# Tuning a nanobody against an archaeal TRAM domain, swap by swap

A histidine sits on an exposed strand of our target, a TRAM domain-containing protein from a Thorarchaeota archaeon, and all three binding loops of a nanobody gather around it. Every structure and binding outcome here comes from computation rather than measurement.

Target: MQKVITGQIVAADISSMGDKRYGYLGIETDDNEHIKIKVTAFTKYDTLDVGAKVKIVLESVGDEALLAAKNINNAISR

Starting nanobody: QVQLQESGGGLVQAGGSLRLSCATSTHLSNLLGVAWFRQAPGKEREFVAVLIIMSGSTDYANSVKNRFTISRDNAKNTVYLQMNSLKPEDTAVYYCAAAPYGIKKDIPEDYENWGQGTQVTVSS

Modelled complex:
Amino acid sequence: MQKVITGQIVAADISSMGDKRYGYLGIETDDNEHIKIKVTAFTKYDTLDVGAKVKIVLESVGDEALLAAKNINNAISR
Amino acid sequence: QVQLQESGGGLVQAGGSLRLSCATSTHLSNLLGVAWFRQAPGKEREFVAVLIIMSGSTDYANSVKNRFTISRDNAKNTVYLQMNSLKPEDTAVYYCAAAPYGIKKDIPEDYENWGQGTQVTVSS
Repeated sequence: MQKVITGQIVAADISSMGDKRYGYLGIETDDNEHIKIKVTAFTKYDTLDVGAKVKIVLESVGDEALLAAKNINNAISR
Repeated sequence: QVQLQESGGGLVQAGGSLRLSCATSTHLSNLLGVAWFRQAPGKEREFVAVLIIMSGSTDYANSVKNRFTISRDNAKNTVYLQMNSLKPEDTAVYYCAAAPYGIKKDIPEDYENWGQGTQVTVSS
């Protein structure tokens, strides 16, 4: 199942191992919700920078409550 | 399941100060938000303050703005509410609440975990 949100990256806790990025982002959605999302080595992204306005495609991973980003794209530039 | 334990309540004269503590059973980094709500007898539970853990962002109810400060100590897994210039209308049971993944700041239904509350009484 996929969920699409739009908002701003307001915090990042991202680690690197080689060229792989993983960790968590804090998002403030356009609906004034604050959410935490997971970034995995399989996440396709334009940016992970704090302050970026983004559209995020979220998906469930197994039975975990924390959603992972499938795609993170710049909202303003597209 | 995250456990929350409030402490620091008591009786204080108007104009005085108290610091409330909310100890959590998990690293604060595992939470998205920690908030304080309060409830006076016969009234609805009302939002007081929230700390968004990852961003460090805070917000306050207008009635407590500039008098109350929410803060944290990550080493102790504890969130604080410093209450200054207390007024009799601040008298209430104060509840700590936490959410691990998502909230709207001032909506109590978005918080999954609650403490049992601590009484604050401000005498005139």

Numbering is sequential along each chain, with no antibody scheme applied. That histidine is the target's His34, in a stretch running Glu33, His34, Ile35, Lys36. The nanobody's CDR3 makes backbone hydrogen bonds to this strand, from Tyr101 to Lys36 and from Ile103 to His34. Leu32 in CDR1 lies against the same stretch, while Met54 in CDR2 covers a neighbouring patch that includes the target's Ala11, Tyr24 and Leu25.

Each swap is made in the nanobody, and each mutant is compared with the incumbent, the best design so far.

## Ile103→Tyr

Q: Is the Ile103→Tyr mutant predicted to be the better binder?

A: No, it is predicted to be worse. Ile103 holds the target's His34 through a backbone hydrogen bond. Tyrosine could in principle keep that bond, but the mutant has no reliable placement on the target, leaving the cause open. Ile103 stays.

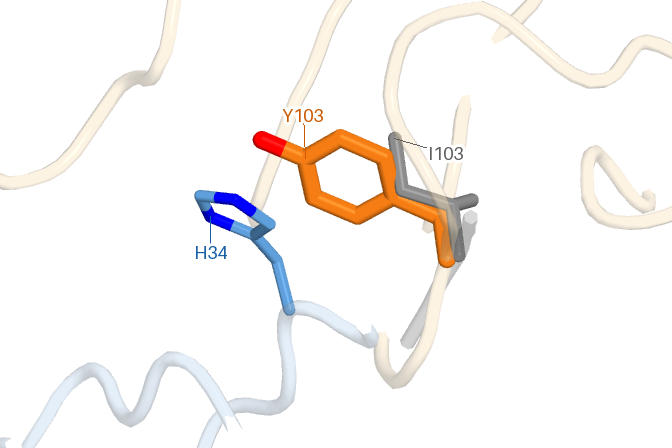
Ile103→Tyr beside His34, with the old side chain gray, the new one orange and the target's residues blue. Throughout, dashed lines are the polar contacts of just the one model drawn; the text counts only contacts that most of the models share.

## Leu31→Asp

Q: Is Leu31→Asp likely to make the nanobody stickier?

A: No, likely far less sticky. Leu31, in CDR1, only grazes the target's Lys36. An acid near a lysine sounds attractive, yet no convincing complex emerges. Perhaps the leucine helps shape its own loop. The swap is dropped.

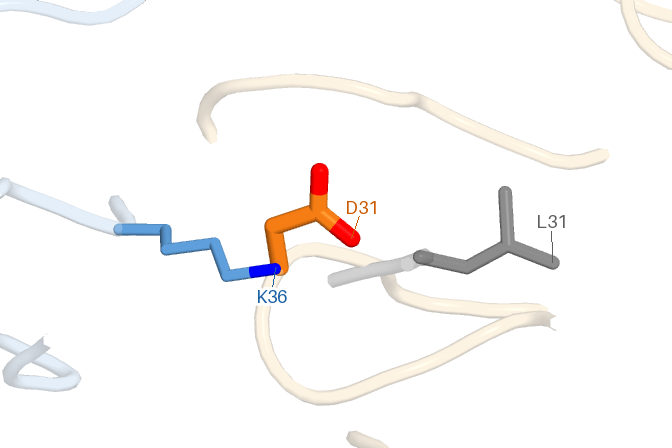
Leu31→Asp, laid onto the earlier design's pose, near the target's Lys36.

## Gly102→Asn

Q: What does Gly102→Asn do to predicted binding?

A: It strengthens it. Gly102, in CDR3, hardly reaches the target's His34 and Ile35. Asparagine hydrogen-bonds to Glu33 and rests against Ile35, which plausibly outweighs the nanobody's Leu32 losing touch with Lys36. This mutant becomes the incumbent.

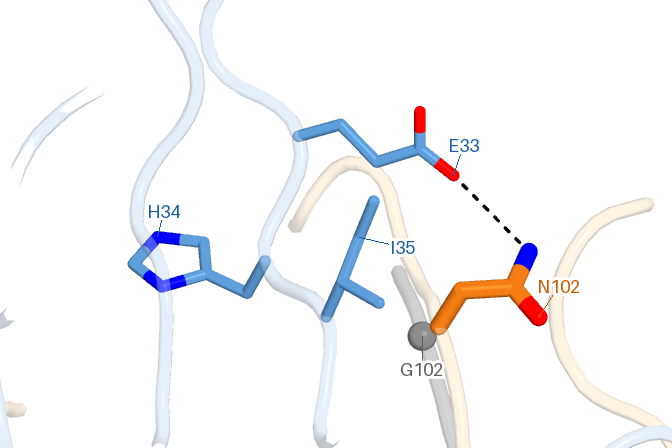
Gly102→Asn with the target's Glu33, His34 and Ile35.

## Ile52→Asn

Q: Does Ile52→Asn weaken or strengthen modelled binding?

A: It weakens it. In CDR2, isoleucine's packing against the target's His34 gives way to a hydrogen bond, while the nanobody's Leu32 regains Lys36 and Ile103 settles against His34. Those gains don't explain the decline, though a polar group must pay for shedding water. Ile52 stays.

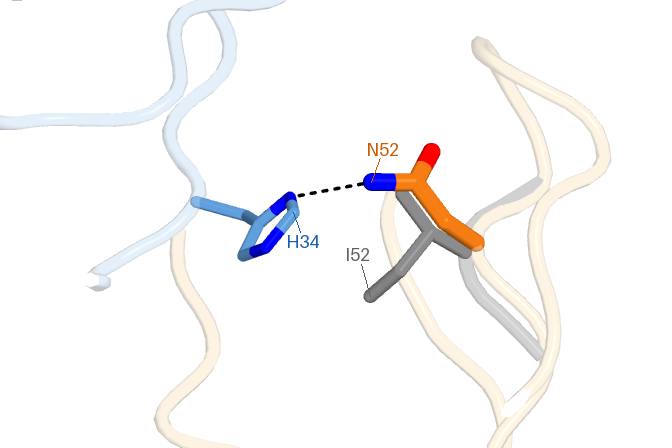
Ile52→Asn next to the target's His34.

## Ser55→Val

Q: Is Ser55→Val expected to improve or spoil binding?

A: It is expected to spoil it. Ser55, in CDR2, just brushes the target's Val10 and Ala11. Valine looks a natural partner for those nonpolar residues, but the mutant finds no dependable pose. The loop may dislike a branched side chain here. Serine remains.

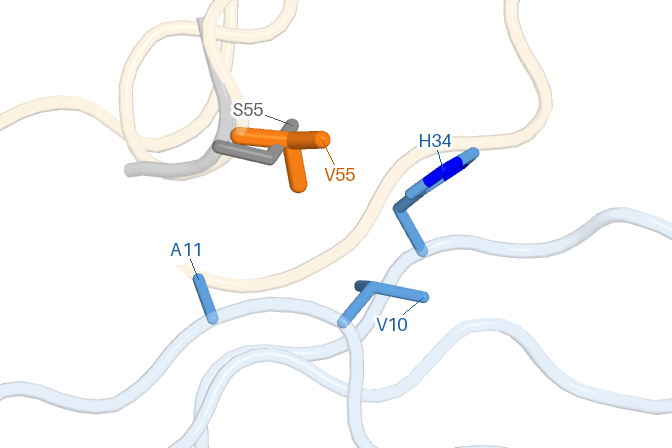
Ser55→Val with the target's Val10, Ala11 and His34.

## Ser29→Arg

Q: Does Ser29→Arg damage predicted binding?

A: It doesn't; binding is about the same. Both residues make a backbone hydrogen bond from CDR1 to the target's Lys36, and arginine adds no contact, so the side chain seems to matter little. The incumbent stands.

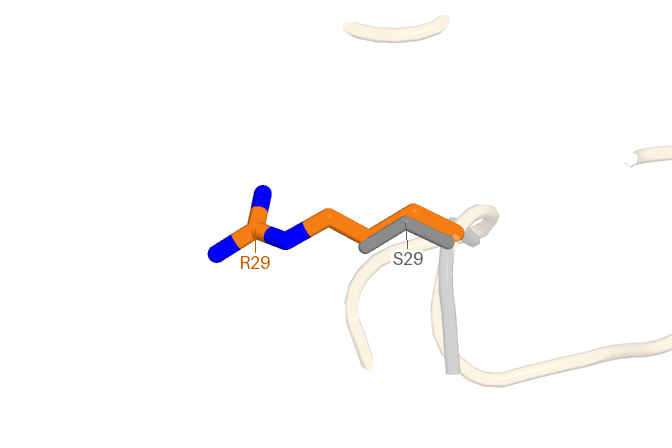
Ser29→Arg, with no target residue close enough to draw.

## Ile103→Phe

Q: Is the Ile103→Phe mutant predicted to be the better binder?

A: Yes, by a wide margin. Phenylalanine keeps the backbone bond to the target's His34 and also packs against that residue, a flat ring being a good partner for histidine. Elsewhere, the nanobody's Lys104 gains a salt bridge to Asp31 and Leu32 recovers Lys36, while Met54 lets go of Ala12. Tyrosine's earlier setback suggests the ring needs a nonpolar tip. This is the new incumbent.

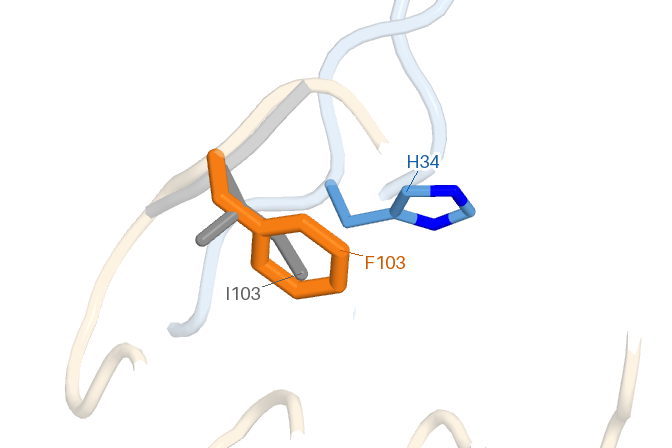
Ile103→Phe beside the target's His34.

## Leu32→Trp

Q: Is Leu32→Trp likely to make the nanobody stickier?

A: No, likely much less sticky. Leu32 nestles against the target's His34, Ile35 and Lys36, and with tryptophan there is no trustworthy pose. Leucine probably fits this spot too closely for a double ring to replace it. It stays.

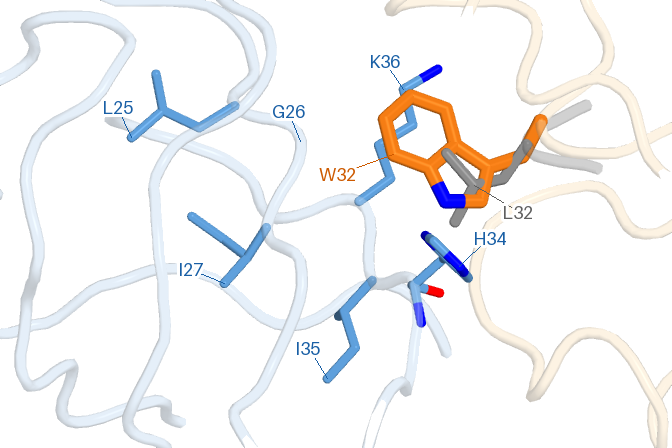
Leu32→Trp among the target's Leu25, Gly26, Ile27, His34, Ile35 and Lys36.

## Ser55→Ile

Q: What does Ser55→Ile do to computed binding?

A: It weakens it sharply. Isoleucine turns serine's glancing touch into real packing on the target's Val10 and Ala11, so the contacts don't account for the loss. Like valine, it branches close to the backbone, which may strain CDR2. Ser55 is kept.

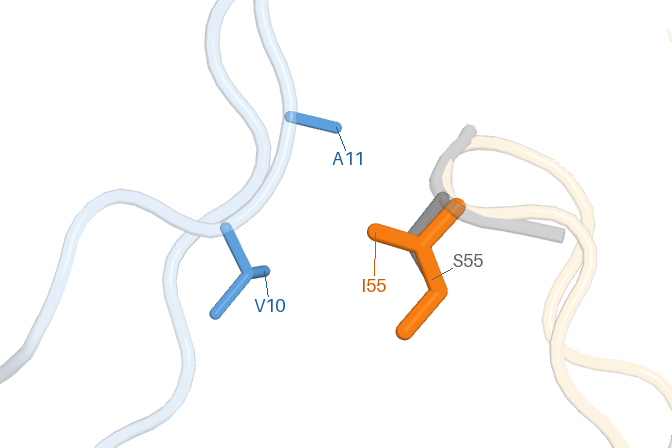
Ser55→Ile by the target's Val10 and Ala11.

## Ser29→Asn

Q: Does Ser29→Asn weaken or strengthen predicted binding?

A: Neither; it holds steady. The backbone bond to the target's Lys36 survives, as it does with arginine, again suggesting that the side chain contributes little. The incumbent keeps its serine.

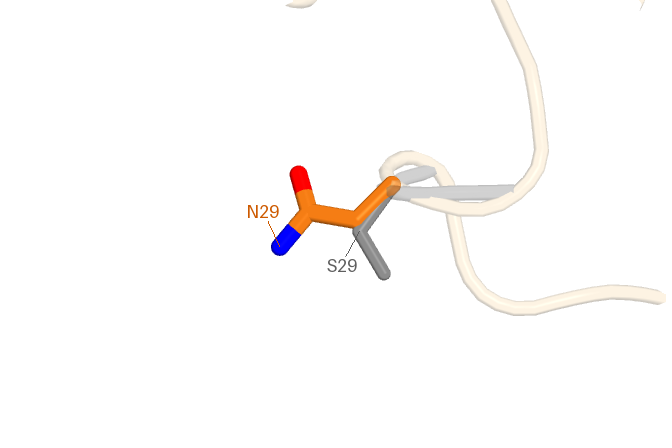
Ser29→Asn, with no target residue within drawing range.

## Asn102→Pro

Q: Is Asn102→Pro expected to improve or spoil binding?

A: It is expected to spoil it badly. Proline rests on the target's Glu33 and Ile35 but gives up asparagine's hydrogen bond. Next door, the nanobody's Tyr101 loses its backbone bond to Lys36. Leu32 also leaves His34 and Met54 leaves Gly26, though Ser55 gains Val10. Proline's rigid ring probably distorts the pairing between CDR3 and the strand. Asn102 stays.

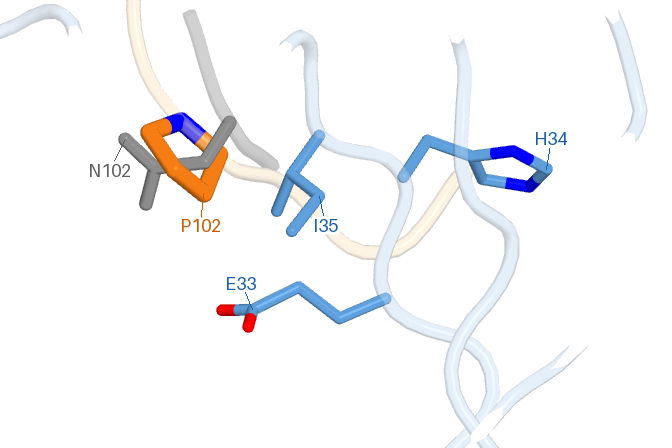
Asn102→Pro with the target's Glu33, His34 and Ile35.

## Phe103→Tyr

Q: Does Phe103→Tyr damage modelled binding?

A: It does, severely. One added hydroxyl turns a design with a backbone bond and packing at the target's His34 into one with no reliable pose. Tyrosine has now lost in two backgrounds, so its hydroxyl may lack room or a partner. Phe103 remains.

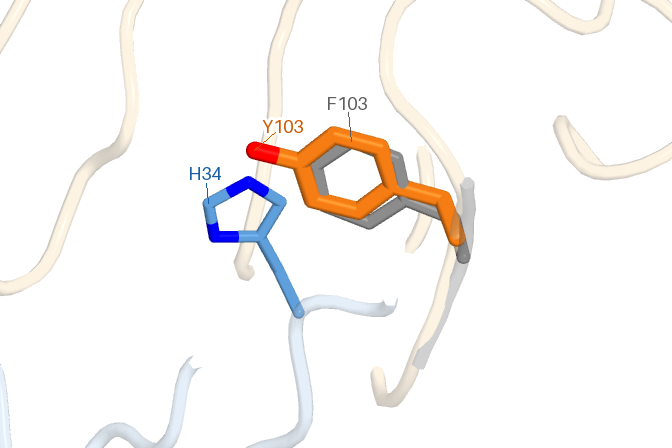
Phe103→Tyr next to the target's His34.

## Ile52→Asn, Pro100→Arg and Asn102→Arg

Q: Is the mutant combining Ile52→Asn, Pro100→Arg and Asn102→Arg predicted to be the better binder?

A: Yes, it is predicted to be better. Arg102 replaces the hydrogen bond to the target's Glu33 with a salt bridge and keeps the packing on Ile35, although it approaches the like-charged Lys3. Asn52 trades packing on His34 for a hydrogen bond, and Arg100, in CDR3, only skims Lys36, as proline did. The nanobody's Ser55 gains Val10, while Ser29 loses its bond to Lys36.

The salt bridge is a tempting explanation, but no swap can claim the credit, and Asn52 was a setback alone in an earlier background. All three enter the incumbent.

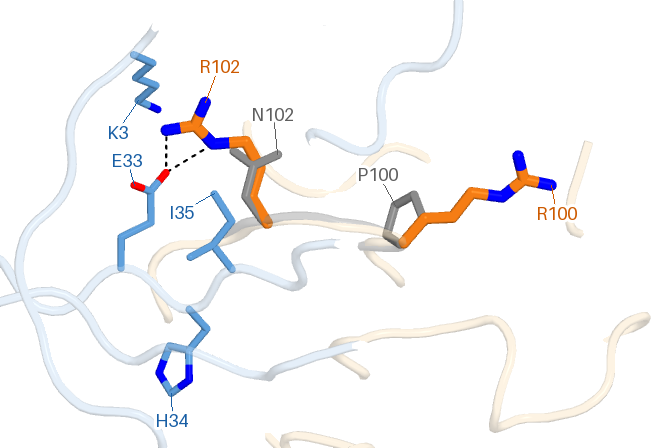
Asn102→Arg and Pro100→Arg with the target's Lys3, Glu33, His34 and Ile35.

## Leu32→Lys

Q: Is Leu32→Lys likely to make the nanobody stickier?

A: No, likely far less sticky, and no credible complex forms. Lysine brings a positive charge to where leucine lay against the target's His34, Ile35 and Lys36, the last itself positive. Losing a compact nonpolar fit is the probable problem. Leu32 is retained.

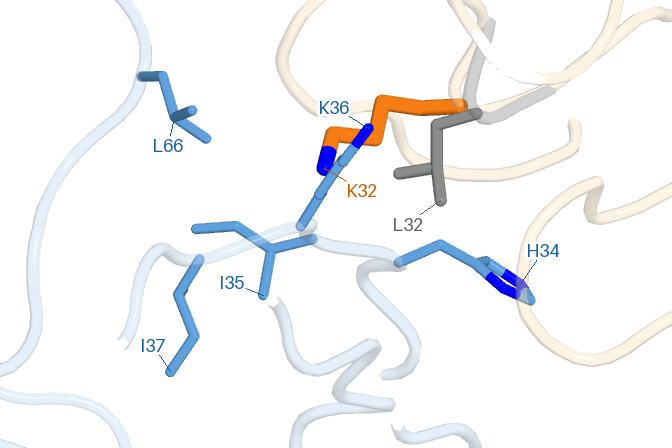
Leu32→Lys, laid onto the earlier design's pose, with the target's His34, Ile35, Lys36, Ile37 and Leu66.

## Lys104→Val

Q: What does Lys104→Val do to predicted binding?

A: Nothing notable. Valine keeps this CDR3 position packed on the target's Glu33 but forfeits the salt bridge to Asp31, and the nanobody's Arg102 shifts its packing from Ile35 to Glu33. The bridge seems dispensable, as exposed ones often are. The incumbent stands.

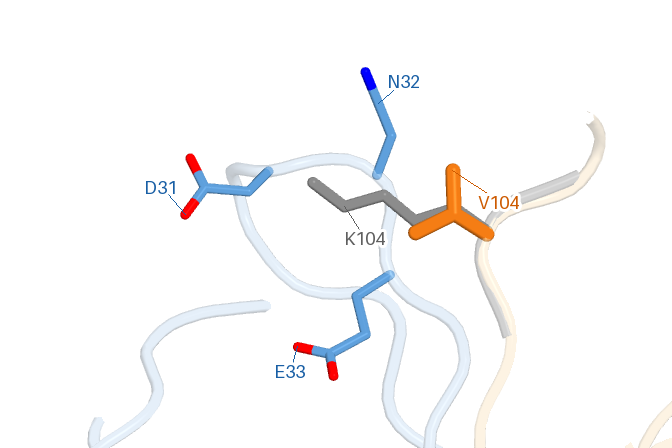
Lys104→Val near the target's Asp31, Asn32 and Glu33.

## Ser29→Ile, Leu32→Tyr and Tyr101→Phe

Q: Do Ser29→Ile, Leu32→Tyr and Tyr101→Phe together weaken or strengthen computed binding?

A: They weaken it greatly, though the contacts hardly show why. Ile29 grazes the target's Lys36 as serine did, Tyr32 keeps leucine's partners, and Phe101 retains both the backbone bond to Lys36 and the packing on Ala65 and Leu66. The nanobody's Met54 leaves Gly26 for Ala12 and Asp13, and Lys104 gains a hydrogen bond to the backbone of Asp31. Tyr32 is a suspect, given the other results there, but it isn't isolated. None is kept.

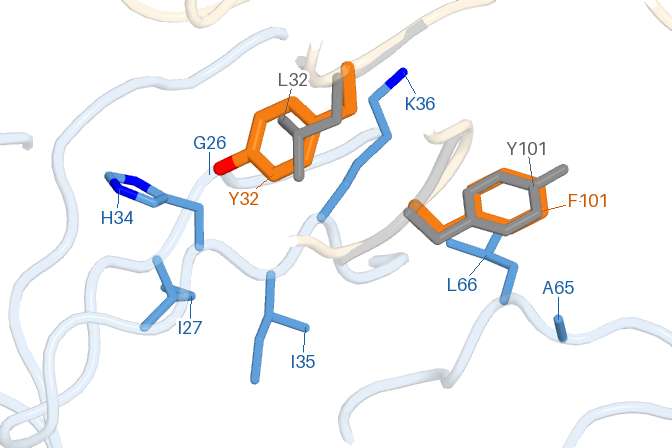
Tyr101→Phe and Leu32→Tyr with target residues including His34, Ile35, Lys36, Ala65 and Leu66.

## Leu32→Gln, Arg100→Leu and Phe103→Thr

Q: Are Leu32→Gln, Arg100→Leu and Phe103→Thr together expected to improve or spoil binding?

A: They are expected to spoil it heavily, leaving no dependable pose. Arg100 only skimmed the target's Lys36, but Leu32 and Phe103 both packed on His34. Making both polar plausibly strips away that nonpolar cover, though the blame can't be apportioned. All three are discarded.

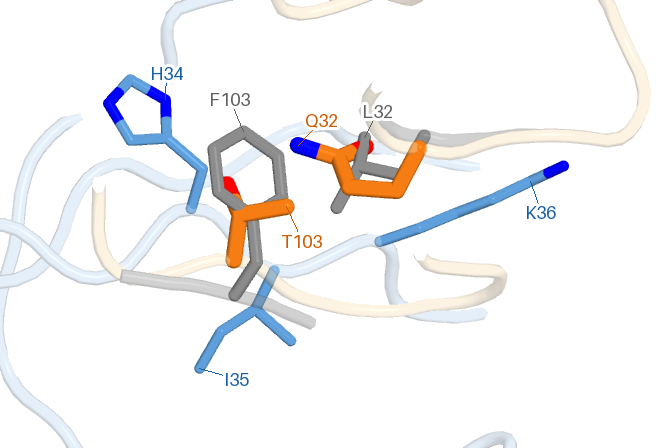
Leu32→Gln and Phe103→Thr around the target's His34, Ile35 and Lys36.

## Lys104→Arg

Q: Does Lys104→Arg damage predicted binding?

A: It doesn't; binding is essentially stable. Arginine still leans on the target's Glu33 but, despite its charge, makes no salt bridge to Asp31. As with valine, that seems to cost little. Lys104 stays.

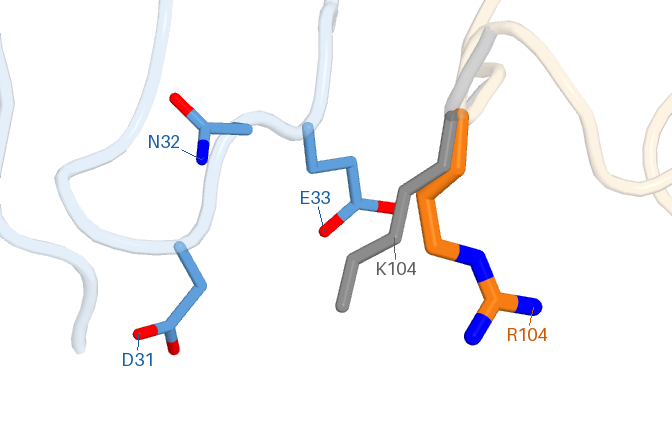
Lys104→Arg near the target's Asp31, Asn32 and Glu33.

## Leu32→Arg

Q: Is the Leu32→Arg mutant predicted to be the better binder?

A: No, it is predicted to be far worse. Leucine's packing on the target's His34, Ile35 and Lys36 gives way to an uncertain placement. Like lysine, arginine is long and charged where a compact, nonpolar side chain appears to belong. The incumbent holds.

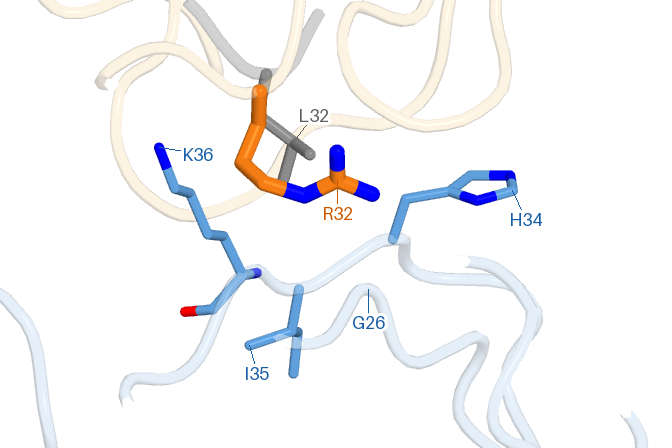
Leu32→Arg with the target's Gly26, His34, Ile35 and Lys36.

## The final design

The best design carries Ile52→Asn, Pro100→Arg, Gly102→Arg (by way of asparagine) and Ile103→Phe. It is predicted to bind far better than the starting nanobody, and its interface is modelled with confidence.

Final nanobody: QVQLQESGGGLVQAGGSLRLSCATSTHLSNLLGVAWFRQAPGKEREFVAVLNIMSGSTDYANSVKNRFTISRDNAKNTVYLQMNSLKPEDTAVYYCAAARYRFKKDIPEDYENWGQGTQVTVSS

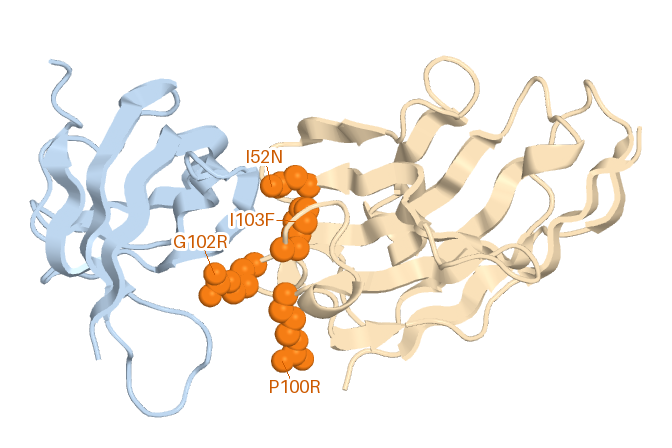
The whole final complex, with the target pale blue, the nanobody pale orange and the side chains that differ from the start as orange spheres.

## What this target wants

The predictions favor a binder that pairs with the target's Glu33–Lys36 strand, through backbone bonds from binder positions 101 and 103, and covers His34 with nonpolar side chains. That means phenylalanine at 103 and leucine at 32, where every mutant carrying a replacement fares far worse. At 102 they favor a hydrogen-bond donor that reaches the target's Glu33: asparagine, or arginine as part of the triple swap.

The binder's Met54 and Tyr101 extend the interface over the target's Tyr24 and Leu25, and Ala65 and Leu66, respectively, though neither is tested alone. Asn52 and Arg100 have support only in combination. Binder positions 29 and 104 tolerate the single swaps tried, with no predicted gain.

In the binder, the predictions argue against tyrosine at 103, proline at 102, aspartate at 31, valine or isoleucine at 55, and bulky or charged residues at 32.